Biochemist: The target is RuvA from Bacillota, a subunit of the Holliday junction branch migration complex. What is the site like?

Structural biologist: It is mostly helical, with nonpolar patches bordered by charged side chains. All structures and binding outcomes here are computed predictions, not measurements.

Biochemist: The target sequence is: MIYSLSGKLVHTESDLAVIECAGVGYACKTTFSTLQQIAGKSEVKLYTHLAVKEDAVELFGFATKEELKSFRMLISVSGVGPKAGLAILSACTPSQFALAVATGDSKAFTKIKGIGTKIAQRIVLELKDKVAKENTISVRGNAAQGFASVPSGAVEEAVTALVVLGYTEGEAMSVISKLDPNLSVEELIKKALIGLAKF

The starting binder, with 81 residues in three helices, is: SSEALARILRSLDYEAMVFPGARLLVRLERMPGGSPEEVERLRRRFVRTMRRAERMSPDERREAMAEIVAALALAIARRLQ

In silico complex, binder last:
């Protein structure tokens, strides 16, 4: 519905940022992390989630697409609403959150206000399942067969690894072709990732 | 402060790799084939990197996360061949 808001940061509170766009002030509920990231800026862009209820319209806004994605994953869990989702993202760093999900550590969430043991366990279980079901299907297309050059073992493996991460073969080849071909496969992937992540 | 902004921007590069890393680990743990010992070493390495990241500079944590994400992606790529 509303993807993002870009405008002047005219007001902030402990859980709120107001973005003025063409004379209209949009109140976006948000996290402490987003408020830190936009602090001191006069112009900001927030990625938004619009919640429409029978008697209310609420905007939630985040400084990054990753934080918005995390918010949407959290509120998709039964018993986790937007208020709880904001509380979790305000209390947990992205590292703490990702680690808890990957390792099944529900205790990471139980100290957050409004998050009991059963909800914390449900968060870990359902998000681990969602991560497991979220597949990027690696399809090896015919495009690789159309060129005369044959990728070396290290370059071919590095390109395949970047495709596993969701980059196109073209994006991967473009970045890797600029790197020293004598680098190890892991070094090729690492240097490509650092360059592509700023993309 | 302009210094604070620079720290936030550097941390965003790290954050962009955090969930891809977690996703790759969960995927790798559920894939058939390969060495269970390799999967366990990568799991321990991921956990160590994530816990140490809180004490690293933004540049250090970006590098460390890229290393473990590269290792996880490579392990998956080799199982797909």
């Amino acid at each position: 519905m509303i993807y993002s808001l870009s405008g002047k940061l005219v007001h902030t509170e402990s859980d709120l940022a107001v973005i003025e766009c063409a004379g209209v002030g949009y109140a976006c509920k948000t996290t402490f992390s987003t408020l830190q990231q936009i602090a001191g800026k006069s112009e900001v862009k927030l990625y938004t989630h619009l919640a429409v209820k029978e008697d209310a319209v609420e905007l939630f806004g985040f400084a990054t697409k990753e934080e918005l994605k995390s918010f949407r994953m959290l509120i998709s869990v039964s018993g986790v609403g937007p208020k709880a989702g904001l509380a979790i993202l305000s209390a947990c760093t992205p590292s703490q959150f990702a680690l808890a999900v990957a390792t099944g550590d529900s205790k990471a969430f139980t100290k957050i206000k409004g998050i009991g043991t059963k909800i914390a366990q449900r968060i870990v279980l359902e998000l681990k399942d969602k991560v497991a079901k979220e597949n990027t299907i690696s399809v090896r297309g015919n495009a690789a067969q159309g060129f005369a050059s044959v990728p070396s073992g290290a370059v071919e493996e590095a390109v395949t690894a970047l495709v596993v991460l969701g980059y196109t073969e073209g994006e991967a080849m473009s970045v890797i072709s600029k790197l020293d071909p004598n680098l190890s496969v892991e070094e090729l992937i690492k240097k490509a990732l650092i360059g592509l992540a700023k993309f | 402060s302009s210094e604070a902004l620079a720290r936030i921007l550097r941390s965003l590069d790290y954050e962009a790799m955090v969930f891809p890393g977690a996703r790759l680990l969960v995927r790798l743990e559920r894939m058939p084939g390969g060495s269970p010992e390799e999967v366990e070493r990568l799991r321990r390495r991921f956990v160590r990197t994530m816990r140490r990241a809180e004490r690293m500079s933004p540049d250090e944590r970006r590098e460390a996360m890229a290393e473990i994400v590269a290792a996880l992606a490579l392990a998956i790529a080799r199982r797909l061949q």

What does the binder mutation Phe19Arg do?

Structural biologist: Predicted affinity falls. Phe19, in helix 1, rests against target Met73, Phe97 and Ala98. Arginine probably suits that nonpolar patch poorly, though the mutant cannot be placed reliably.

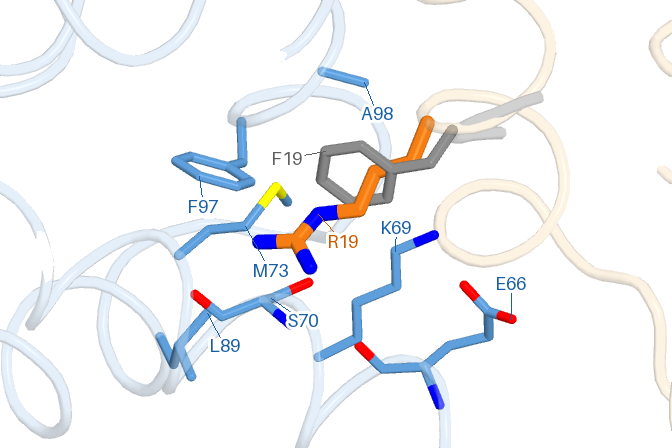
Phe19Arg overlaid on the earlier pose near target Met73, Phe97 and Ala98, with the old side chain gray, the new orange and target residues blue. Here and below, any dashes link polar atoms that lie close in one sampled model; some don't hold up in repeat predictions, and the text doesn't count them.

Biochemist: And Val47Glu, in helix 2?

Structural biologist: It is predicted to be damaging. Valine touches target Leu99. The glutamate's position is uncertain, but putting a charge against leucine plausibly costs it favorable contact with water.

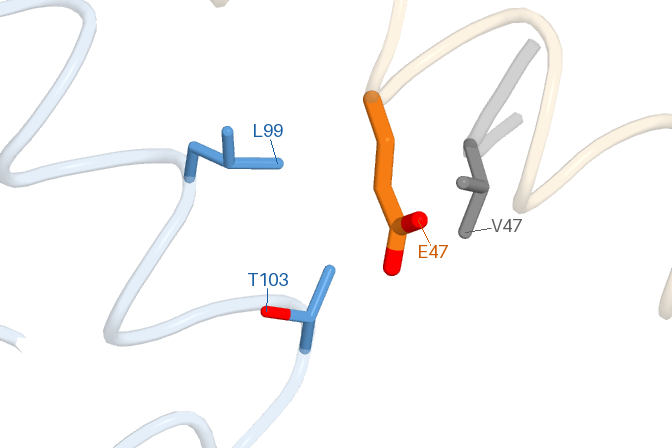
Val47Glu near target Leu99 and Thr103.

Biochemist: What about Phe19Arg with Glu63Arg?

Structural biologist: The pair underperforms the start in silico, with no dependable pose. Besides removing the aromatic ring, it replaces helix 3's salt bridge to target Lys190 with a potentially repulsive charge.

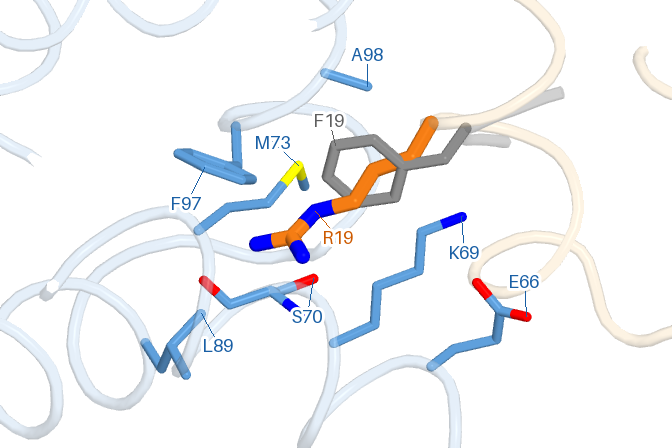
Phe19Arg overlaid on the earlier pose near target Met73 and Phe97.

Biochemist: Glu54Tyr with Ala71Asn?

Structural biologist: The modelled interface deteriorates. Originally, binder Glu54 hydrogen-bonds to target Gln96, while Ala71 only grazes target Glu186. Losing that bond may matter, but the new contacts are unclear and neither mutation is isolated.

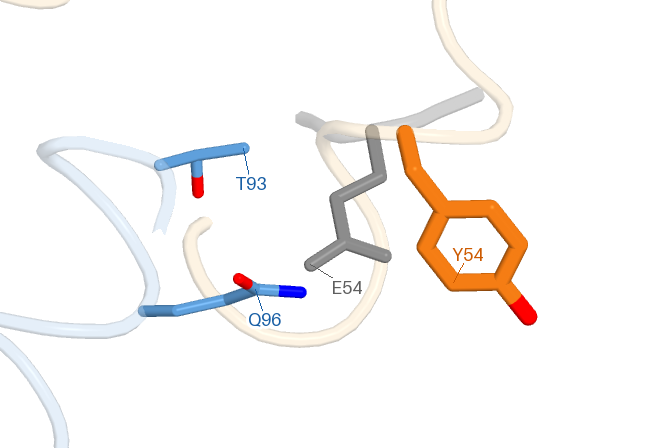
Glu54Tyr overlaid on the earlier pose near target Thr93 and Gln96.

Biochemist: How does Ala70Leu fare?

Structural biologist: It is predicted to destabilize the complex. This helix 3 alanine nestles against target Ile189 and Lys190. Extra bulk may disturb that close fit, although no trustworthy pose shows it.

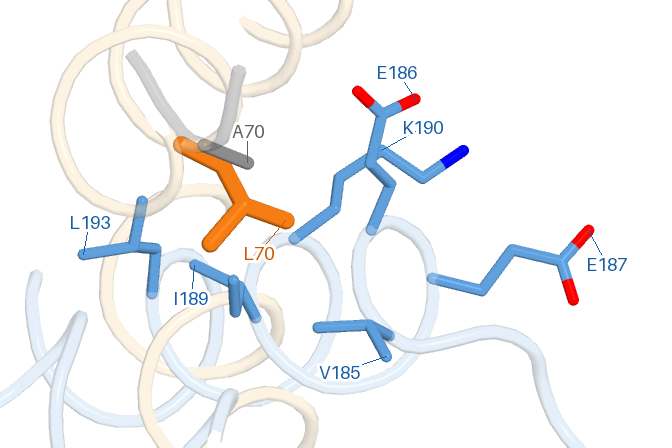
Ala70Leu overlaid on the earlier pose near target Ile189 and Lys190.

Biochemist: And Arg51Trp, in helix 2?

Structural biologist: Predicted affinity falls. The arginine merely brushes target Leu99, and the tryptophan's placement is unresolved, so the contacts do not explain the loss.

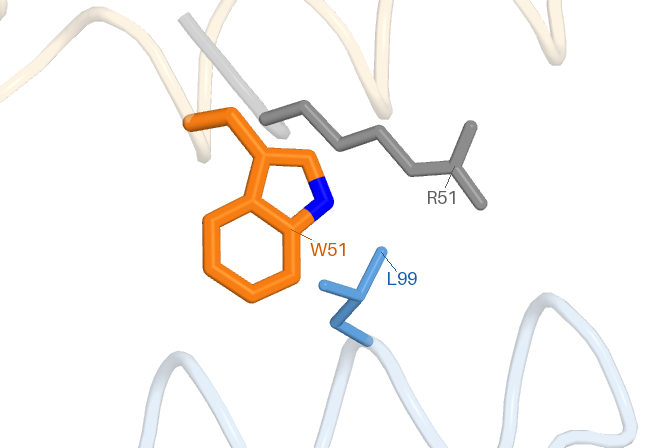
Arg51Trp near target Leu99.

Biochemist: What happens with Glu15Ile plus Ala66Glu?

Structural biologist: Together they are predicted to be damaging. Binder Glu15 lies against target Pro94, and binder Ala66 against target Lys190 and Ile194. The new geometry is uncertain; a larger, charged residue may fit poorly beside that isoleucine, but either mutation could be responsible.

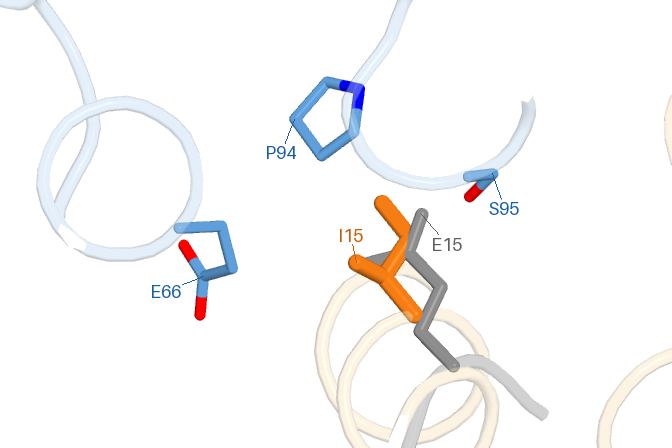
Glu15Ile near target Glu66, Pro94 and Ser95.

Biochemist: What about Thr49Ser, in helix 2?

Structural biologist: The modelled interface improves greatly, and this mutant replaces the start as the running best. Neither threonine nor serine keeps a steady target contact. Elsewhere, binder Leu5 gains packing with target Leu165, and binder Ala6 with target Gly166 and Tyr167, while binder Met50 leaves target Ser95 and binder Glu67 loses its salt bridge to target Lys190. Removing a methyl group may let the helices settle differently, but local contacts offer no explanation.

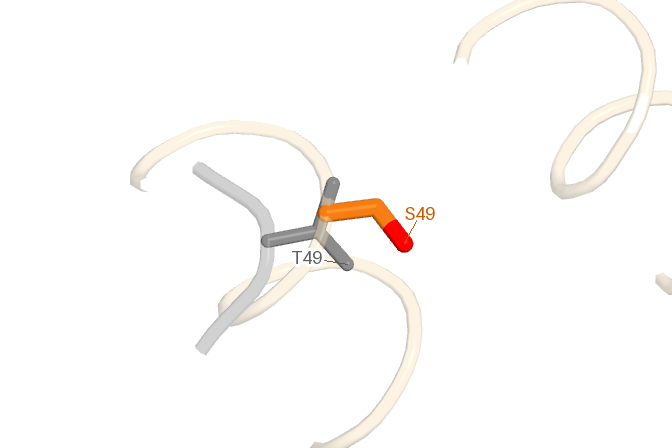
Thr49Ser, with no target residue close enough to draw.

Biochemist: On that background, Glu63Arg with Ala70Leu?

Structural biologist: Predicted affinity falls sharply, and no convincing pose emerges. Likely liabilities are reversing the charge that pairs with target Lys190 and enlarging the alanine beside target Ile189.

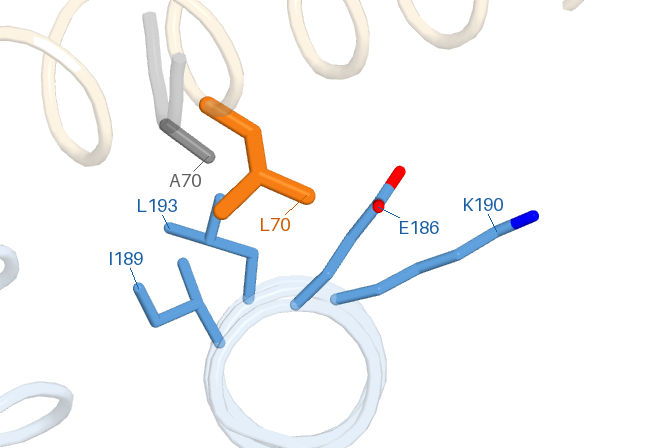
Ala70Leu near target Glu186, Ile189 and Lys190.

Biochemist: And Phe19Glu?

Structural biologist: It badly underperforms in silico. In the running best, the ring contacts target Met73 and Ala98. Glutamate cannot be positioned with confidence, but losses with either charge suggest this position needs nonpolar packing.

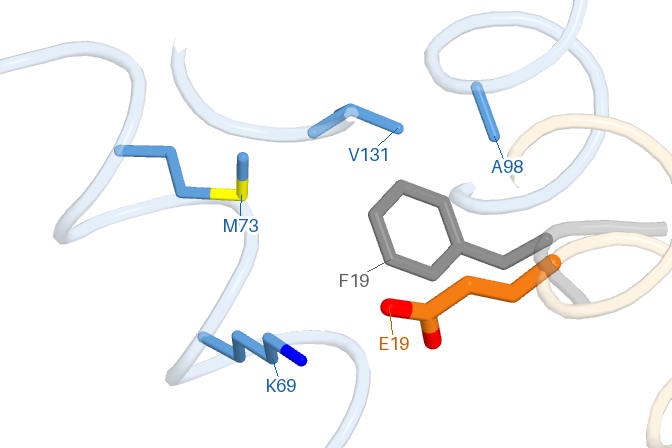
Phe19Glu overlaid on the earlier pose near target Met73 and Ala98.

Biochemist: How about Ser2Arg with Glu29Gln, both in helix 1?

Structural biologist: The modelled interface deteriorates. Ser2 makes a backbone hydrogen bond with target Thr136, whereas arginine finds no lasting partner. Glu29 forms a salt bridge with target Lys128, which neutral glutamine only skims. Binder Leu9 and Arg10 also lose their packing with target Tyr167. Any of these losses could contribute.

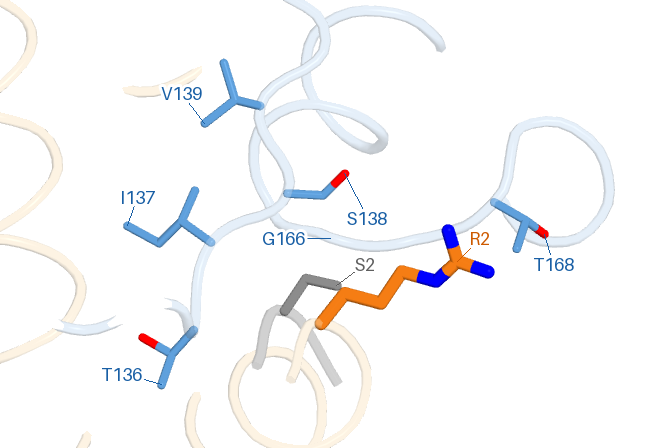
Ser2Arg near target Thr136, Ile137 and Gly166.

Biochemist: What does Arg23Met do in that helix?

Structural biologist: It is predicted to be tolerated, leaving the result about level, and is not kept. Arginine touches target Val131, pairs with Glu134 and hydrogen-bonds to Thr136, but sits near the target's like-charged Lys69. Methionine instead meets target Met73, Ala98 and Val131 in a shifted pose. Nonpolar packing may roughly repay the lost polar bonds.

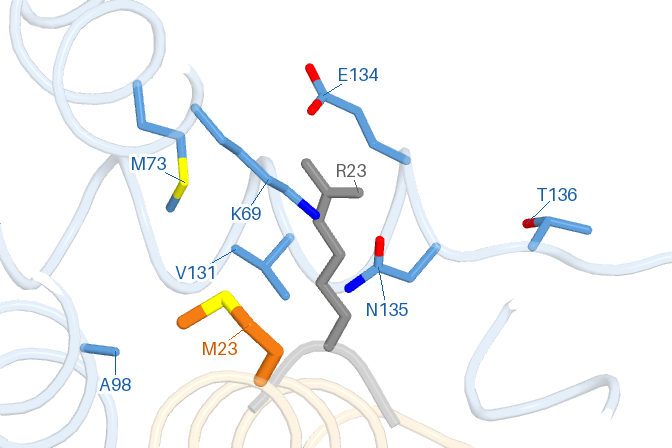
Arg23Met near target Met73, Ala98, Val131 and Glu134.

Biochemist: Glu29Asp together with Ala73Lys?

Structural biologist: They are predicted to destabilize the complex severely, and its arrangement becomes uncertain. Aspartate shortens the side chain reaching target Lys128. Lysine puts a long, charged chain where helix 3 meets target Ala161 and Leu165, probably a poor match.

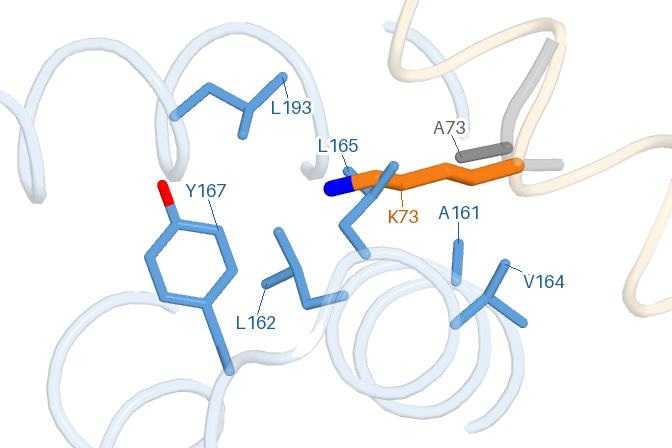
Ala73Lys overlaid on the earlier pose near target Ala161 and Leu165.

Biochemist: And Arg10Ser with Arg78Glu?

Structural biologist: Predicted affinity falls steeply. Binder Arg10 and Arg78 form salt bridges with target Glu171 and Glu157, respectively. The mutant has no reliable pose, but both positive charges are gone, and the new glutamate may repel target Glu157.

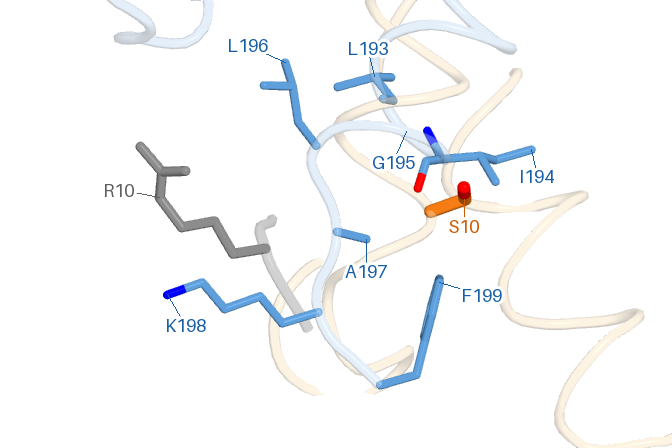
Arg10Ser overlaid on the earlier pose near target Lys198 and Phe199.

Biochemist: What about Arg23Trp with Ala71Lys?

Structural biologist: Predicted affinity rises greatly, and both join Thr49Ser in the running best. Tryptophan trades arginine's polar bonds for a broad nonpolar surface on the target: Met73, Phe97, Ala98, Val101 and Val131. Lysine forms a salt bridge with target Glu186, which alanine scarcely reaches. The pose also shifts, bringing binder Asp13 onto target Phe199 and releasing the contacts that binder Leu5 and Ala6 gained earlier. Both mutations look chemically suitable, but their contributions cannot be separated.

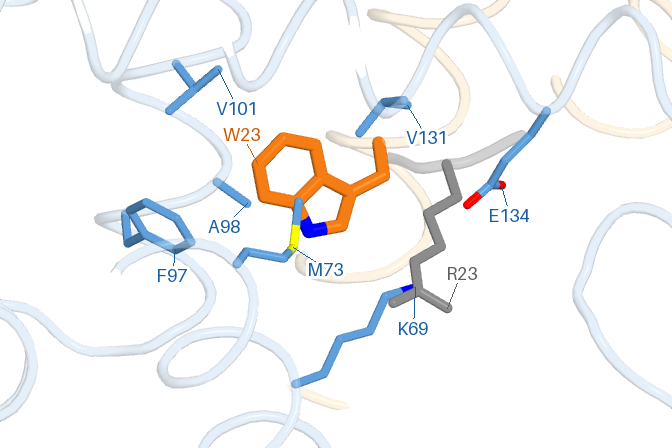
Arg23Trp near target Met73, Phe97, Ala98, Val101 and Val131.

Biochemist: From there, Arg27Trp with Ala70Tyr?

Structural biologist: The modelled interface deteriorates greatly. Arg27, in helix 1, has a salt bridge to target Glu134 and hydrogen bonds to target Asn135 and the Val164 backbone. Tryptophan loses these, despite packing nearby and bonding to target Thr136. Tyrosine keeps alanine's partners, adding contact with target Glu186 and a hydrogen bond to target Lys190. The lost polar network may outweigh those gains, though tyrosine's bulk could also hurt.

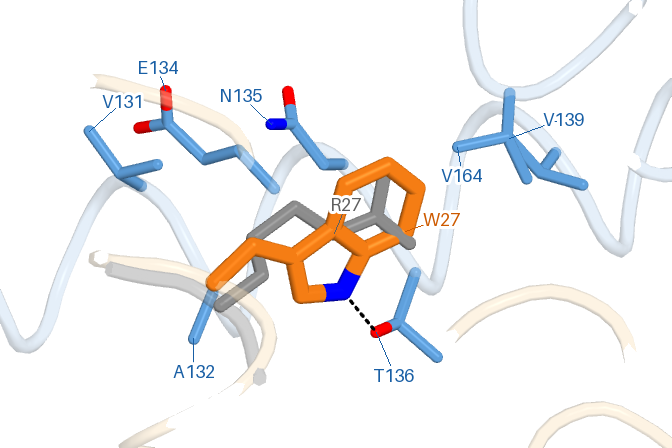
Arg27Trp near target Glu134, Asn135, Thr136 and Val164.

Biochemist: And Trp23Glu with Arg62Glu?

Structural biologist: This mutant underperforms by a wide margin in silico, and the pose moves. Glutamate retains none of tryptophan's packing. In helix 3, Arg62 lies against target Ile194 and Phe199, whereas its replacement hardly reaches target Ile194 and Ala197. Lost packing at both positions plausibly contributes.

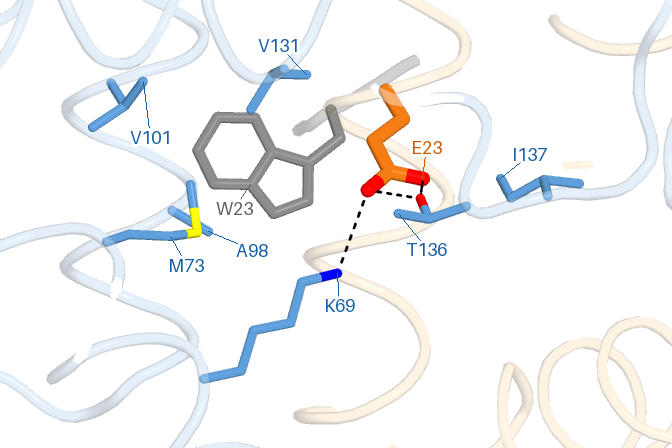
Trp23Glu near target Met73, Ala98, Val101 and Val131.

Biochemist: Which design comes out best overall?

Structural biologist: The one carrying Arg23Trp, Thr49Ser and Ala71Lys. It far outperforms the start in silico, with a confidently predicted interface.

Its sequence is: SSEALARILRSLDYEAMVFPGAWLLVRLERMPGGSPEEVERLRRRFVRSMRRAERMSPDERREAMAEIVAKLALAIARRLQ

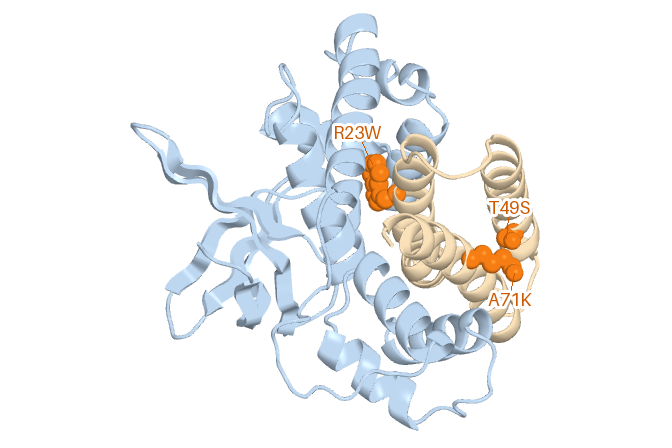
The final complex, with the target pale blue, the binder pale orange and side chains differing from the start as orange spheres.

Biochemist: So what does this target want from a binder?

Structural biologist: On helix 1, the predictions favor aromatic Phe19 and Trp23 around target Ala98, with Arg27 bonding to target Glu134 and Asn135. On helix 2, they favor Ser49, apparently indirectly, and valine over glutamate at 47. On helix 3, they favor alanines at 66, 70 and 73 against nonpolar target surfaces, flanked by complementary charges: binder Glu63, Lys71 and Arg78 facing target Lys190, Glu186 and Glu157, respectively.

They disfavor charge at binder position 19, bulk at those alanines and reversed salt-bridge charges. Only the preferences at 19, 47, 49 and 70 rest on single mutations with a clear effect; the others are more tentative inferences from paired mutations and modelled contacts.